The starting design is an antibody Fv that sits against the strands and neighbouring loops of an Actinomycetes permease. All structures and binding effects here are computed, not measured, and may be mistaken.

Target: MAEIEFASPRFRYRDASDPYLASDDIVEYTVRLSGNGLVAEVLVLSHDTAGAGLPAFLERLGEDFRGWDGTRMWVNSDRDLGVEATWSSRGHVDLRWWITPSLYDKWSAAVVVQVEAGAEMSALAHELSSFFAL

Starting design: VH: EVQLVQSGAEVKKPGSSVKVSCKASGGTFSKQLISWVRQAPGQGLEWMGVILPLLGATDYAQKFQGRVTITADESTSTAYMELSSLRSEDTAVYYCAREGDSGDDGLLDYWGQGTLVTVSS VL: NFMLTQPHSVSESPGKTVTISCTRSSGKISGKLLQWYQQRPGSAPTTVIYRGSNRPSGVPDRFSGSIDSSSNSASLTISGLKTEDEADYYCQSFHSSLTRIVFGGGTKLTVL

In silico complex, binder last:
């Protein structure tokens, strides 16, 4: 079964010598993709802005419980984490999560995690919102 | 500095297709979100879709779903927009534009020069 | 889905101040998701305000942006109007799960 995991350590850094360094909040976290024959992990930085971050993206997918045509996409600021959401049959959403390292390593990995439309998607959004609130 | 240079103007017949190119320079092409925006004569700006060349991830405006295809060629740092089943109301200037580095505010901070596509019989 | 509504045109004299509104039809407007573009005839748009109130390098400080939550609208204010400010102005917002980028209908500014 394919999975995505968001894990600590949580990081909000404020350099004591530069009190303006955190004009945008920075969250540092690990993203791990796993599936049959695959384990991939990257360290990610995120500049969540209110109402446009990953939890908000997922919440709006949950509001669209009747489905949509095509693919909806979210990517992070460094473009090393993203998700594509496609409506699949029987009221499910395929979330294709992908990661790439931000260094010279020339690889990427992706897994598809299926989530029921509506309440399960909204619950996922809530879980991620709580994760980023650390 | 990021630059976006588009292909030249085109004249097309109704029912045909057009493919406009957008060559990017500056930055890492695979990680640039490239949007396409059109503007009919005397009309406003209309967003069509976006590509992230990394893994070919795309998102399209509902109005164009099924008629627009956005692709990218990493070897040439070029994005393409193809619009099929052209009608006279598709006559417009087509722009490519880069979304800002934040990834979550939708700012279009660099624009190509525009490509006029004229659809007439 | 939502719409951004702008007046079709505004006009004002050189040296004066003009305000261009941008009203969101549904859902709460967010300054952090709100941009303003200037477009002169025959040219691509250029950014004059991003994230509600920030100016890119090179944009004069007589351009300012603000949000009014009670009217669910954004405003672009241009003080000390110059003839070179005559252009079309578009507001733009972002929606990650429906129409990713939404433009206002545009406002033609005439400087008389």
């Amino acid at each position: 079964m394919a999975e995505i995991e968001f894990a600590s350590p949580r990081f909000r850094y404020r350099d004591a010598s530069d009190p303006y360094l955190a004009s945008d909040d920075i969250v540092e976290y690990t993203v791990r993709l796993s599936g049959n024959g695959l384990v991939a992990e990257v360290l990610v930085l995120s500049h969540d802005t209110a109402g446009a971050g990953l939890p908000a993206f997922l919440e709006r997918l949950g509001e669209d419980f009747r489905g949509w045509d095509g693919t909806r996409m979210w990517v992070n600021s460094d473009r090393d984490l993203g998700v594509e959401a496609t409506w699949s049959s029987r009221g499910h959403v395929d979330l294709r999560w992908w990661i790439t390292p931000s260094l010279y390593d020339k690889w990427s990995a992706a897994v598809v995690v299926q989530v029921e439309a509506g309440a399960e998607m909204s619950a996922l959004a809530h879980e991620l919102s709580s994760f980023f609130a650390l | 500095e990021v630059q976006l240079v588009q292909s030249g103007a085109e004249v097309k017949k109704p029912g045909s297709s057009v493919k406009v190119s957008c060559k990017a320079s500056g930055g890492t092409f695979s990680k640039q979100l490239i949007s396409w925006v059109r503007q009919a004569p005397g009309q406003g700006l209309e967003w069509m879709g976006v590509i992230l060349p990394l893994l070919g991830a795309t998102d399209y405006a509902q109005k164009f779903q099924g008629r627009v295809t956005i692709t990218a060629d990493e070897s040439t740092s070029t994005a393409y927009m193809e619009l099929s089943s052209l009608r006279s109301e598709d006559t417009a200037v087509y722009y490519c534009a880069r979304e800002g580095d934040s990834g979550d505010d939708g700012l279009l901070d660099y624009w190509g020069q525009g490509t006029l596509v004229t659809v007439s019989s | 889905n939502f719409m951004l509504t702008q007046p079709h045109s505004v006009s004002e004299s050189p040296g004066k101040t003009v305000t261009i509104s941008c009203t969101r039809s549904s859902g709460k407007i967010s300054g952090k998701l709100l941009q303003w573009y200037q477009q002169r005839p025959g040219s691509a748009p250029t950014t004059v305000i991003y994230r509600g109130s920030n100016r890119p390098s090179g944009v004069p400080d007589r351009f300012s942006g603000s949000i009014d939550s009670s009217s669910n609208s954004a405003s672009l204010t241009i003080s000390g109007l110059k003839t070179e400010d005559e252009a079309d102005y578009y507001c733009q917002s972002f929606h990650s799960s429906l129409t990713r980028i939404v433009f206002g209908g545009g406002t033609k500014l005439t400087v008389l």

Numbering runs sequentially along each chain, not by an antibody scheme. Heavy-chain Leu33 rests on target Val75 and Arg79, and the backbone of heavy-chain Gly100 hydrogen-bonds to that arginine. In CDR-H2, heavy-chain Leu52 and Leu55 cover target Trp98, while heavy-chain Leu54 and Ala57 meet target Thr100 and Glu84. Each design is compared with its parent, the best so far.

The first swap is heavy-chain Asp101His, in CDR-H3, where the aspartate grazes target Ser77 and Arg79. The design ranks lower and is dropped. The model cannot place it reliably, so contacts offer no explanation.

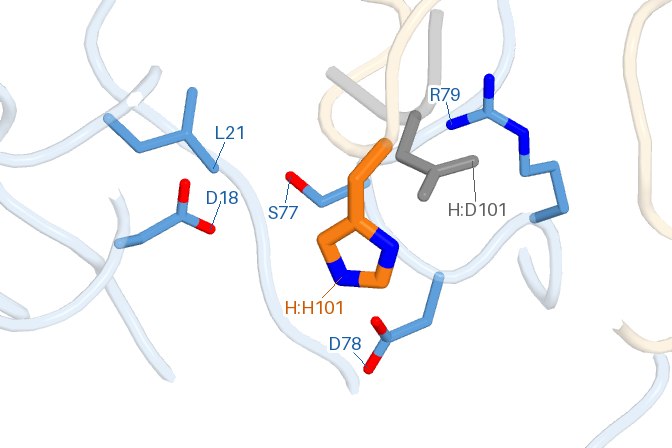
Heavy-chain Asp101His, with the old side chain gray, the new one orange, and target residues including Ser77 and Arg79 blue. The close-ups each come from a single predicted structure, whose polar contacts are dashed; the text follows the consensus of the predictions, so the two can differ.

Heavy-chain Leu33Trp/Asp104Ser replaces the CDR-H1 leucine on target Val75 and Arg79, and a CDR-H3 aspartate that brushes target His47. The pair is expected to reduce affinity greatly and is discarded. No dependable structure emerges, and this design alone cannot apportion the blame.

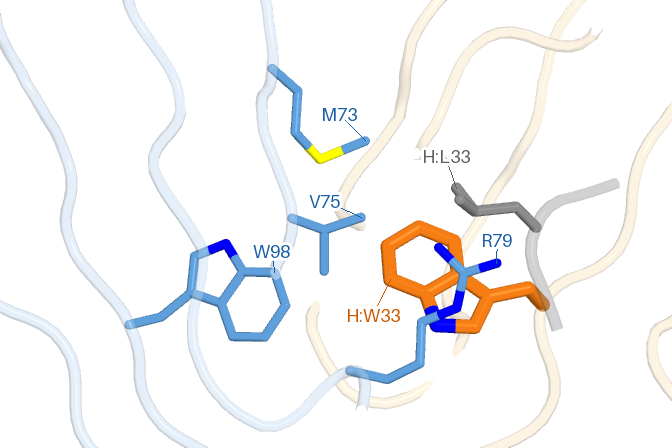
Heavy-chain Leu33Trp beside target Met73, Val75, Arg79 and Trp98.

Heavy-chain Asp101Trp returns to the aspartate beside target Ser77 and Arg79. It ranks about level, and the parent stays. The tryptophan lies against target Arg79. Since it is large and uncharged, neither bulk nor lost charge readily explains the histidine result.

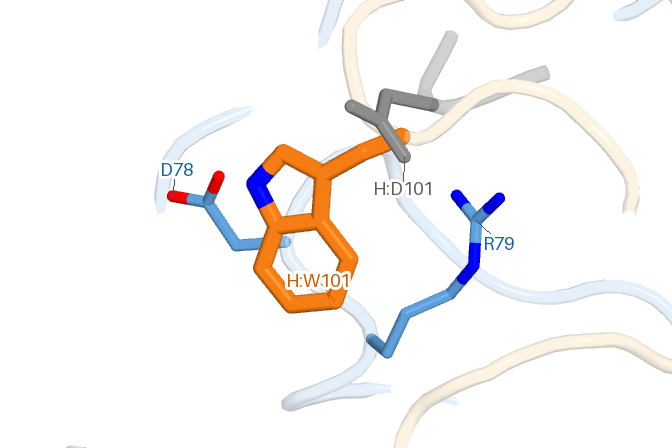
Heavy-chain Asp101Trp with target Asp78 and Arg79.

Heavy-chain Leu55Met alters one of the leucines covering target Trp98. It is expected to enhance affinity, and the design becomes the parent. Methionine keeps that contact, and its flexible, unbranched side chain may fit the ring more comfortably. Elsewhere, heavy-chain Asp59 meets target Arg72, and both it and light-chain Thr99 gain hydrogen bonds to the backbone of target Met73.

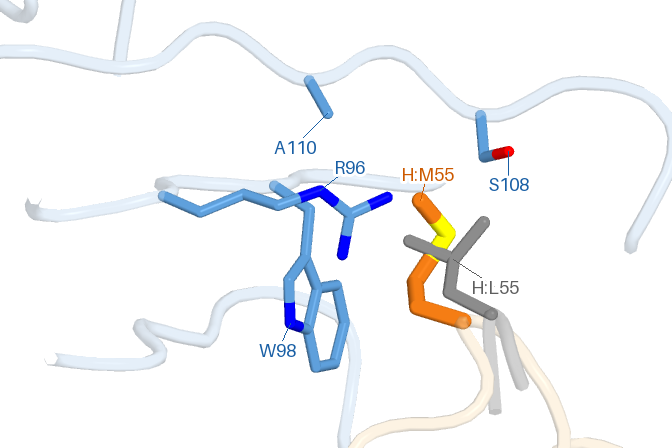
Heavy-chain Leu55Met near target Arg96, Trp98 and Ser108.

Heavy-chain Ala57Leu enlarges a residue that now touches target Met73 and Glu84. By the model, this design is far less likely to bind, so alanine stays. Leucine keeps both neighbours and reaches target Trp98, but light-chain Leu98 loses target Arg60 and light-chain Thr99 loses target Met73. The added bulk may lever CDR-L3 out of position.

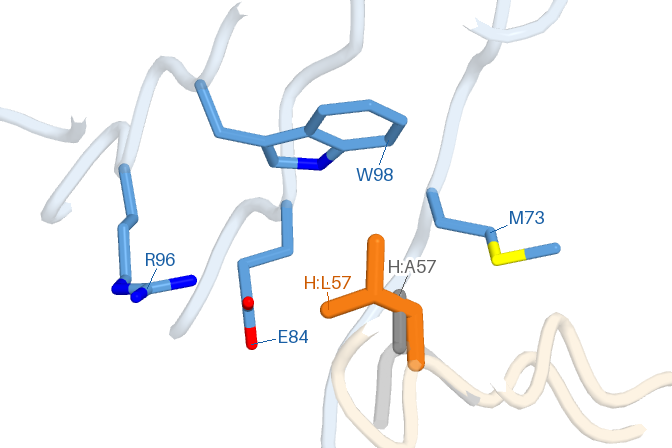
Heavy-chain Ala57Leu among target Met73, Glu84 and Trp98.

Heavy-chain Gln32Leu changes a CDR-H1 residue that only skims target Arg79. The ranking hardly moves, and the swap is not kept. Leucine makes no lasting contact with the target, suggesting that this side chain contributes little.

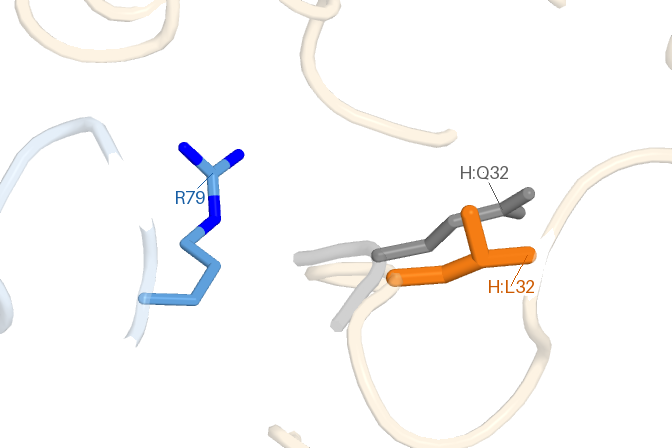
Heavy-chain Gln32Leu with target Arg79.

Heavy-chain Leu33Trp now appears alone, again replacing the leucine on target Val75 and Arg79. It ranks lower and is set aside. Tryptophan also reaches target Met73 and Trp98, but the antibody shifts, and heavy-chain Asp59 parts from target Arg72 and Met73. The ring seems too large for the original seating, so touching more residues need not help.

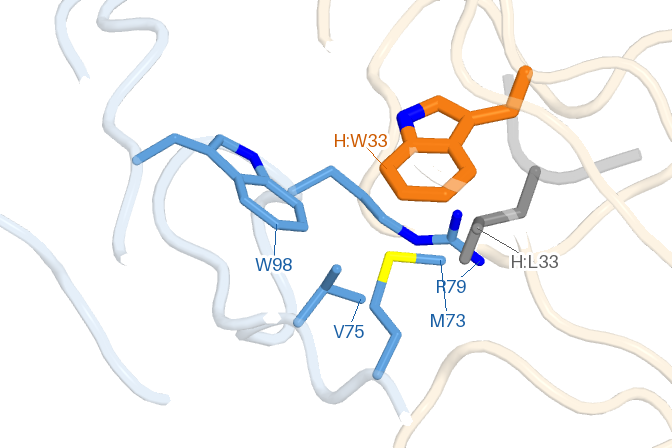
Heavy-chain Leu33Trp with target Met73, Val75, Arg79 and Trp98.

The next design is heavy-chain Met55Phe/light-chain Ser96Tyr. The methionine lies on target Trp98, while the CDR-L3 serine touches target Ala52 and hydrogen-bonds to the backbone of target Gly51. Together the swaps are expected to reduce affinity, and neither is kept. Phenylalanine contacts target Trp98 and Ser108, and tyrosine rests on target Gly53. The rigid phenyl ring or the lost hydrogen bond could be responsible.

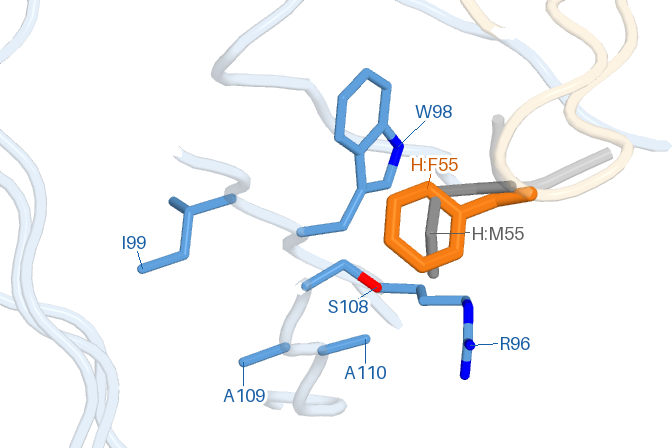
Heavy-chain Met55Phe near target Trp98, Ser108 and Ala110.

Heavy-chain Lys31Gln replaces a CDR-H1 lysine that leans on target Arg79 and hydrogen-bonds to it through its own backbone. The design ranks lower, leaving the parent in place. Glutamine makes only glancing contact with the arginine, and light-chain Thr99 lets go of target Met73. Lysine may help hold its loop against the target.

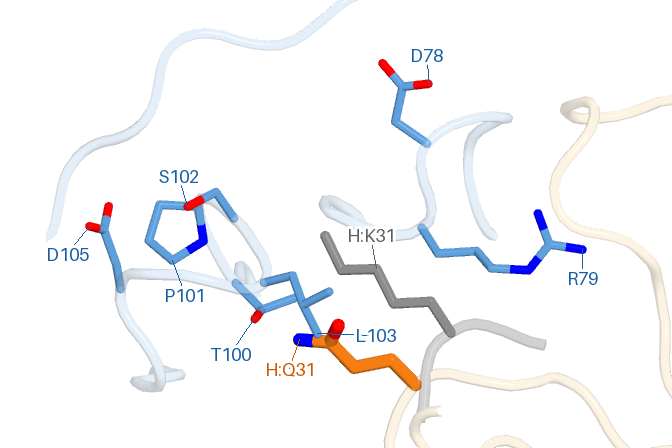
Heavy-chain Lys31Gln beside target Arg79, Thr100 and Ser102.

Light-chain Thr99Ser removes a methyl group from the CDR-L3 residue that touches target Met73 and bonds to its backbone. The model finds this design more likely to bind, and it becomes the parent. Serine only brushes target Phe57, Met73 and Trp74, and heavy-chain Asp59 loses its hold on target Arg72 and Met73. These contacts do not explain the gain, though a smaller side chain might ease crowding.

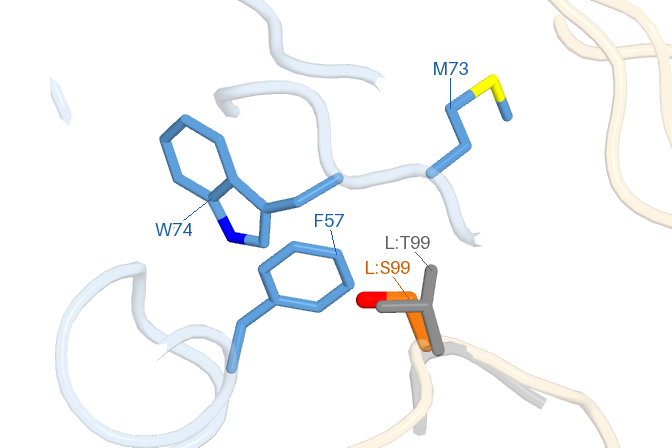
Light-chain Thr99Ser with target Phe57, Met73 and Trp74.

Heavy-chain Lys31Phe revisits the lysine on target Arg79, which in this parent also bonds to the backbone of target Ser102. The design ranks far lower and is dropped. Phenylalanine settles on target Thr100 and Leu103 instead. Both replacements for this lysine loosen the contact with target Arg79, a plausible shared cause, and a phenyl ring cannot replace lysine's polar tip.

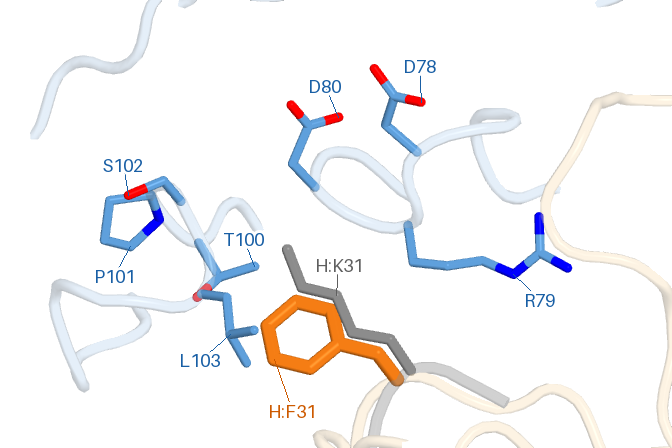
Heavy-chain Lys31Phe among target Arg79, Thr100, Ser102 and Leu103.

Heavy-chain Asp104Arg/light-chain His95Asp changes CDR-H3 and CDR-L3 together. The old aspartate skirts target Asp48, Thr49 and Ala52, and the histidine hydrogen-bonds to target Arg60. The pair is expected to enhance affinity, and both swaps pass into the parent. The new arginine lies against target Val75, while the new aspartate has no stable target partner. Light-chain Asn1 and Ser97 now bond to target Arg60, and heavy-chain Asp105 to target Tyr20. Added packing, or removing a negative charge near target Asp48, may help, but neither swap can be credited alone.

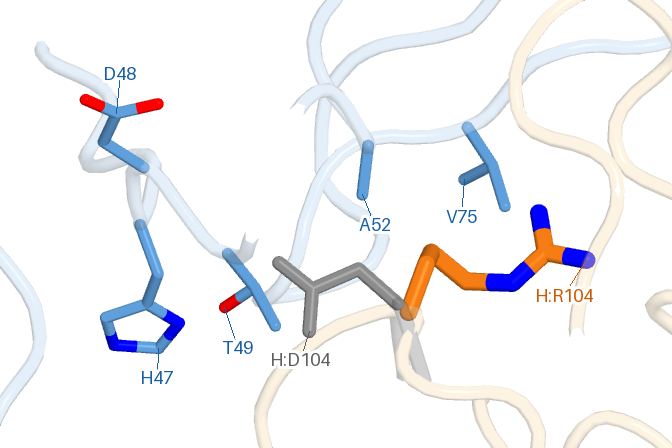
Heavy-chain Asp104Arg near target Asp48, Thr49, Ala52 and Val75.

Heavy-chain Leu54Tyr replaces the CDR-H2 leucine on target Thr100. Predicted affinity is essentially unchanged, so the parent stands. Tyrosine touches target Trp98 and Thr100, and hydrogen-bonds to that tryptophan and the backbone of target Arg79. Heavy-chain Asp101 gains a salt bridge with that arginine, but heavy-chain Arg104 brings a like charge close to it, and heavy-chain Asp105 loses target Tyr20. Gains and losses may cancel.

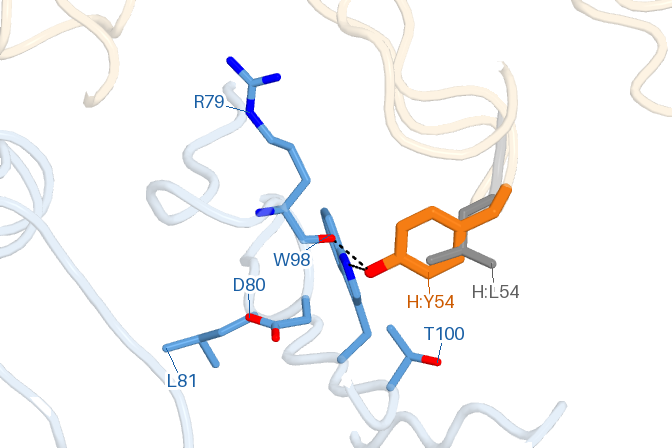
Heavy-chain Leu54Tyr with target Arg79, Trp98 and Thr100.

Heavy-chain Asp105Glu lengthens the CDR-H3 acid that bonds to target Tyr20. It ranks alongside the parent and is not adopted. Glutamate bonds to target Ser77 instead, while heavy-chain Ser102 leaves target Tyr20 for a hydrogen bond to target Asp78. The loop appears to trade comparable partners.

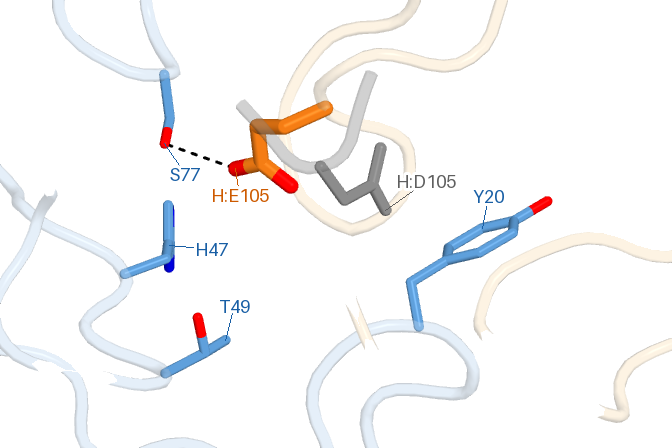
Heavy-chain Asp105Glu beside target Tyr20 and Ser77.

The best design overall carries heavy-chain Leu55Met/Asp104Arg and light-chain His95Asp/Thr99Ser. It ranks far higher than the start, and its interface is modelled with confidence.

Final design: VH: EVQLVQSGAEVKKPGSSVKVSCKASGGTFSKQLISWVRQAPGQGLEWMGVILPLMGATDYAQKFQGRVTITADESTSTAYMELSSLRSEDTAVYYCAREGDSGRDGLLDYWGQGTLVTVSS VL: NFMLTQPHSVSESPGKTVTISCTRSSGKISGKLLQWYQQRPGSAPTTVIYRGSNRPSGVPDRFSGSIDSSSNSASLTISGLKTEDEADYYCQSFDSSLSRIVFGGGTKLTVL

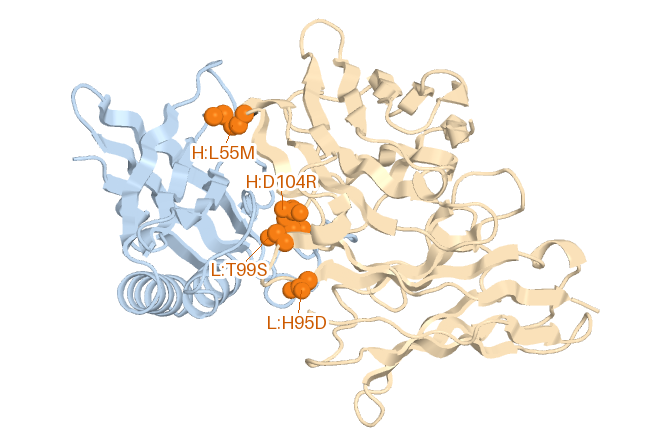
The final complex, with the target pale blue, the binder pale orange, and side chains that differ from the start as orange spheres.

The predictions favor a binder that covers target Val75, Arg79 and Trp98 with medium-sized nonpolar side chains: heavy-chain Leu33, Leu52 and Met55. Around them, they favor the long, charged heavy-chain Lys31 against target Arg79, and small residues at heavy-chain 57 and light-chain 99. Heavy-chain Arg104 and light-chain Asp95 are supported only as a pair. Polar contacts complete the modelled interface, with light-chain Asn1 and Ser97 at target Arg60, and light-chain Arg51 forming a salt bridge with target Asp24.

Heavy-chain positions 32, 54 and 105 tolerate the swaps tried without predicted benefit. On the heavy chain, the model disfavors extra bulk at 33 and 57, glutamine or phenylalanine at 31, and histidine at 101. Above all, it favors side chains that fit without displacing the rest of the interface.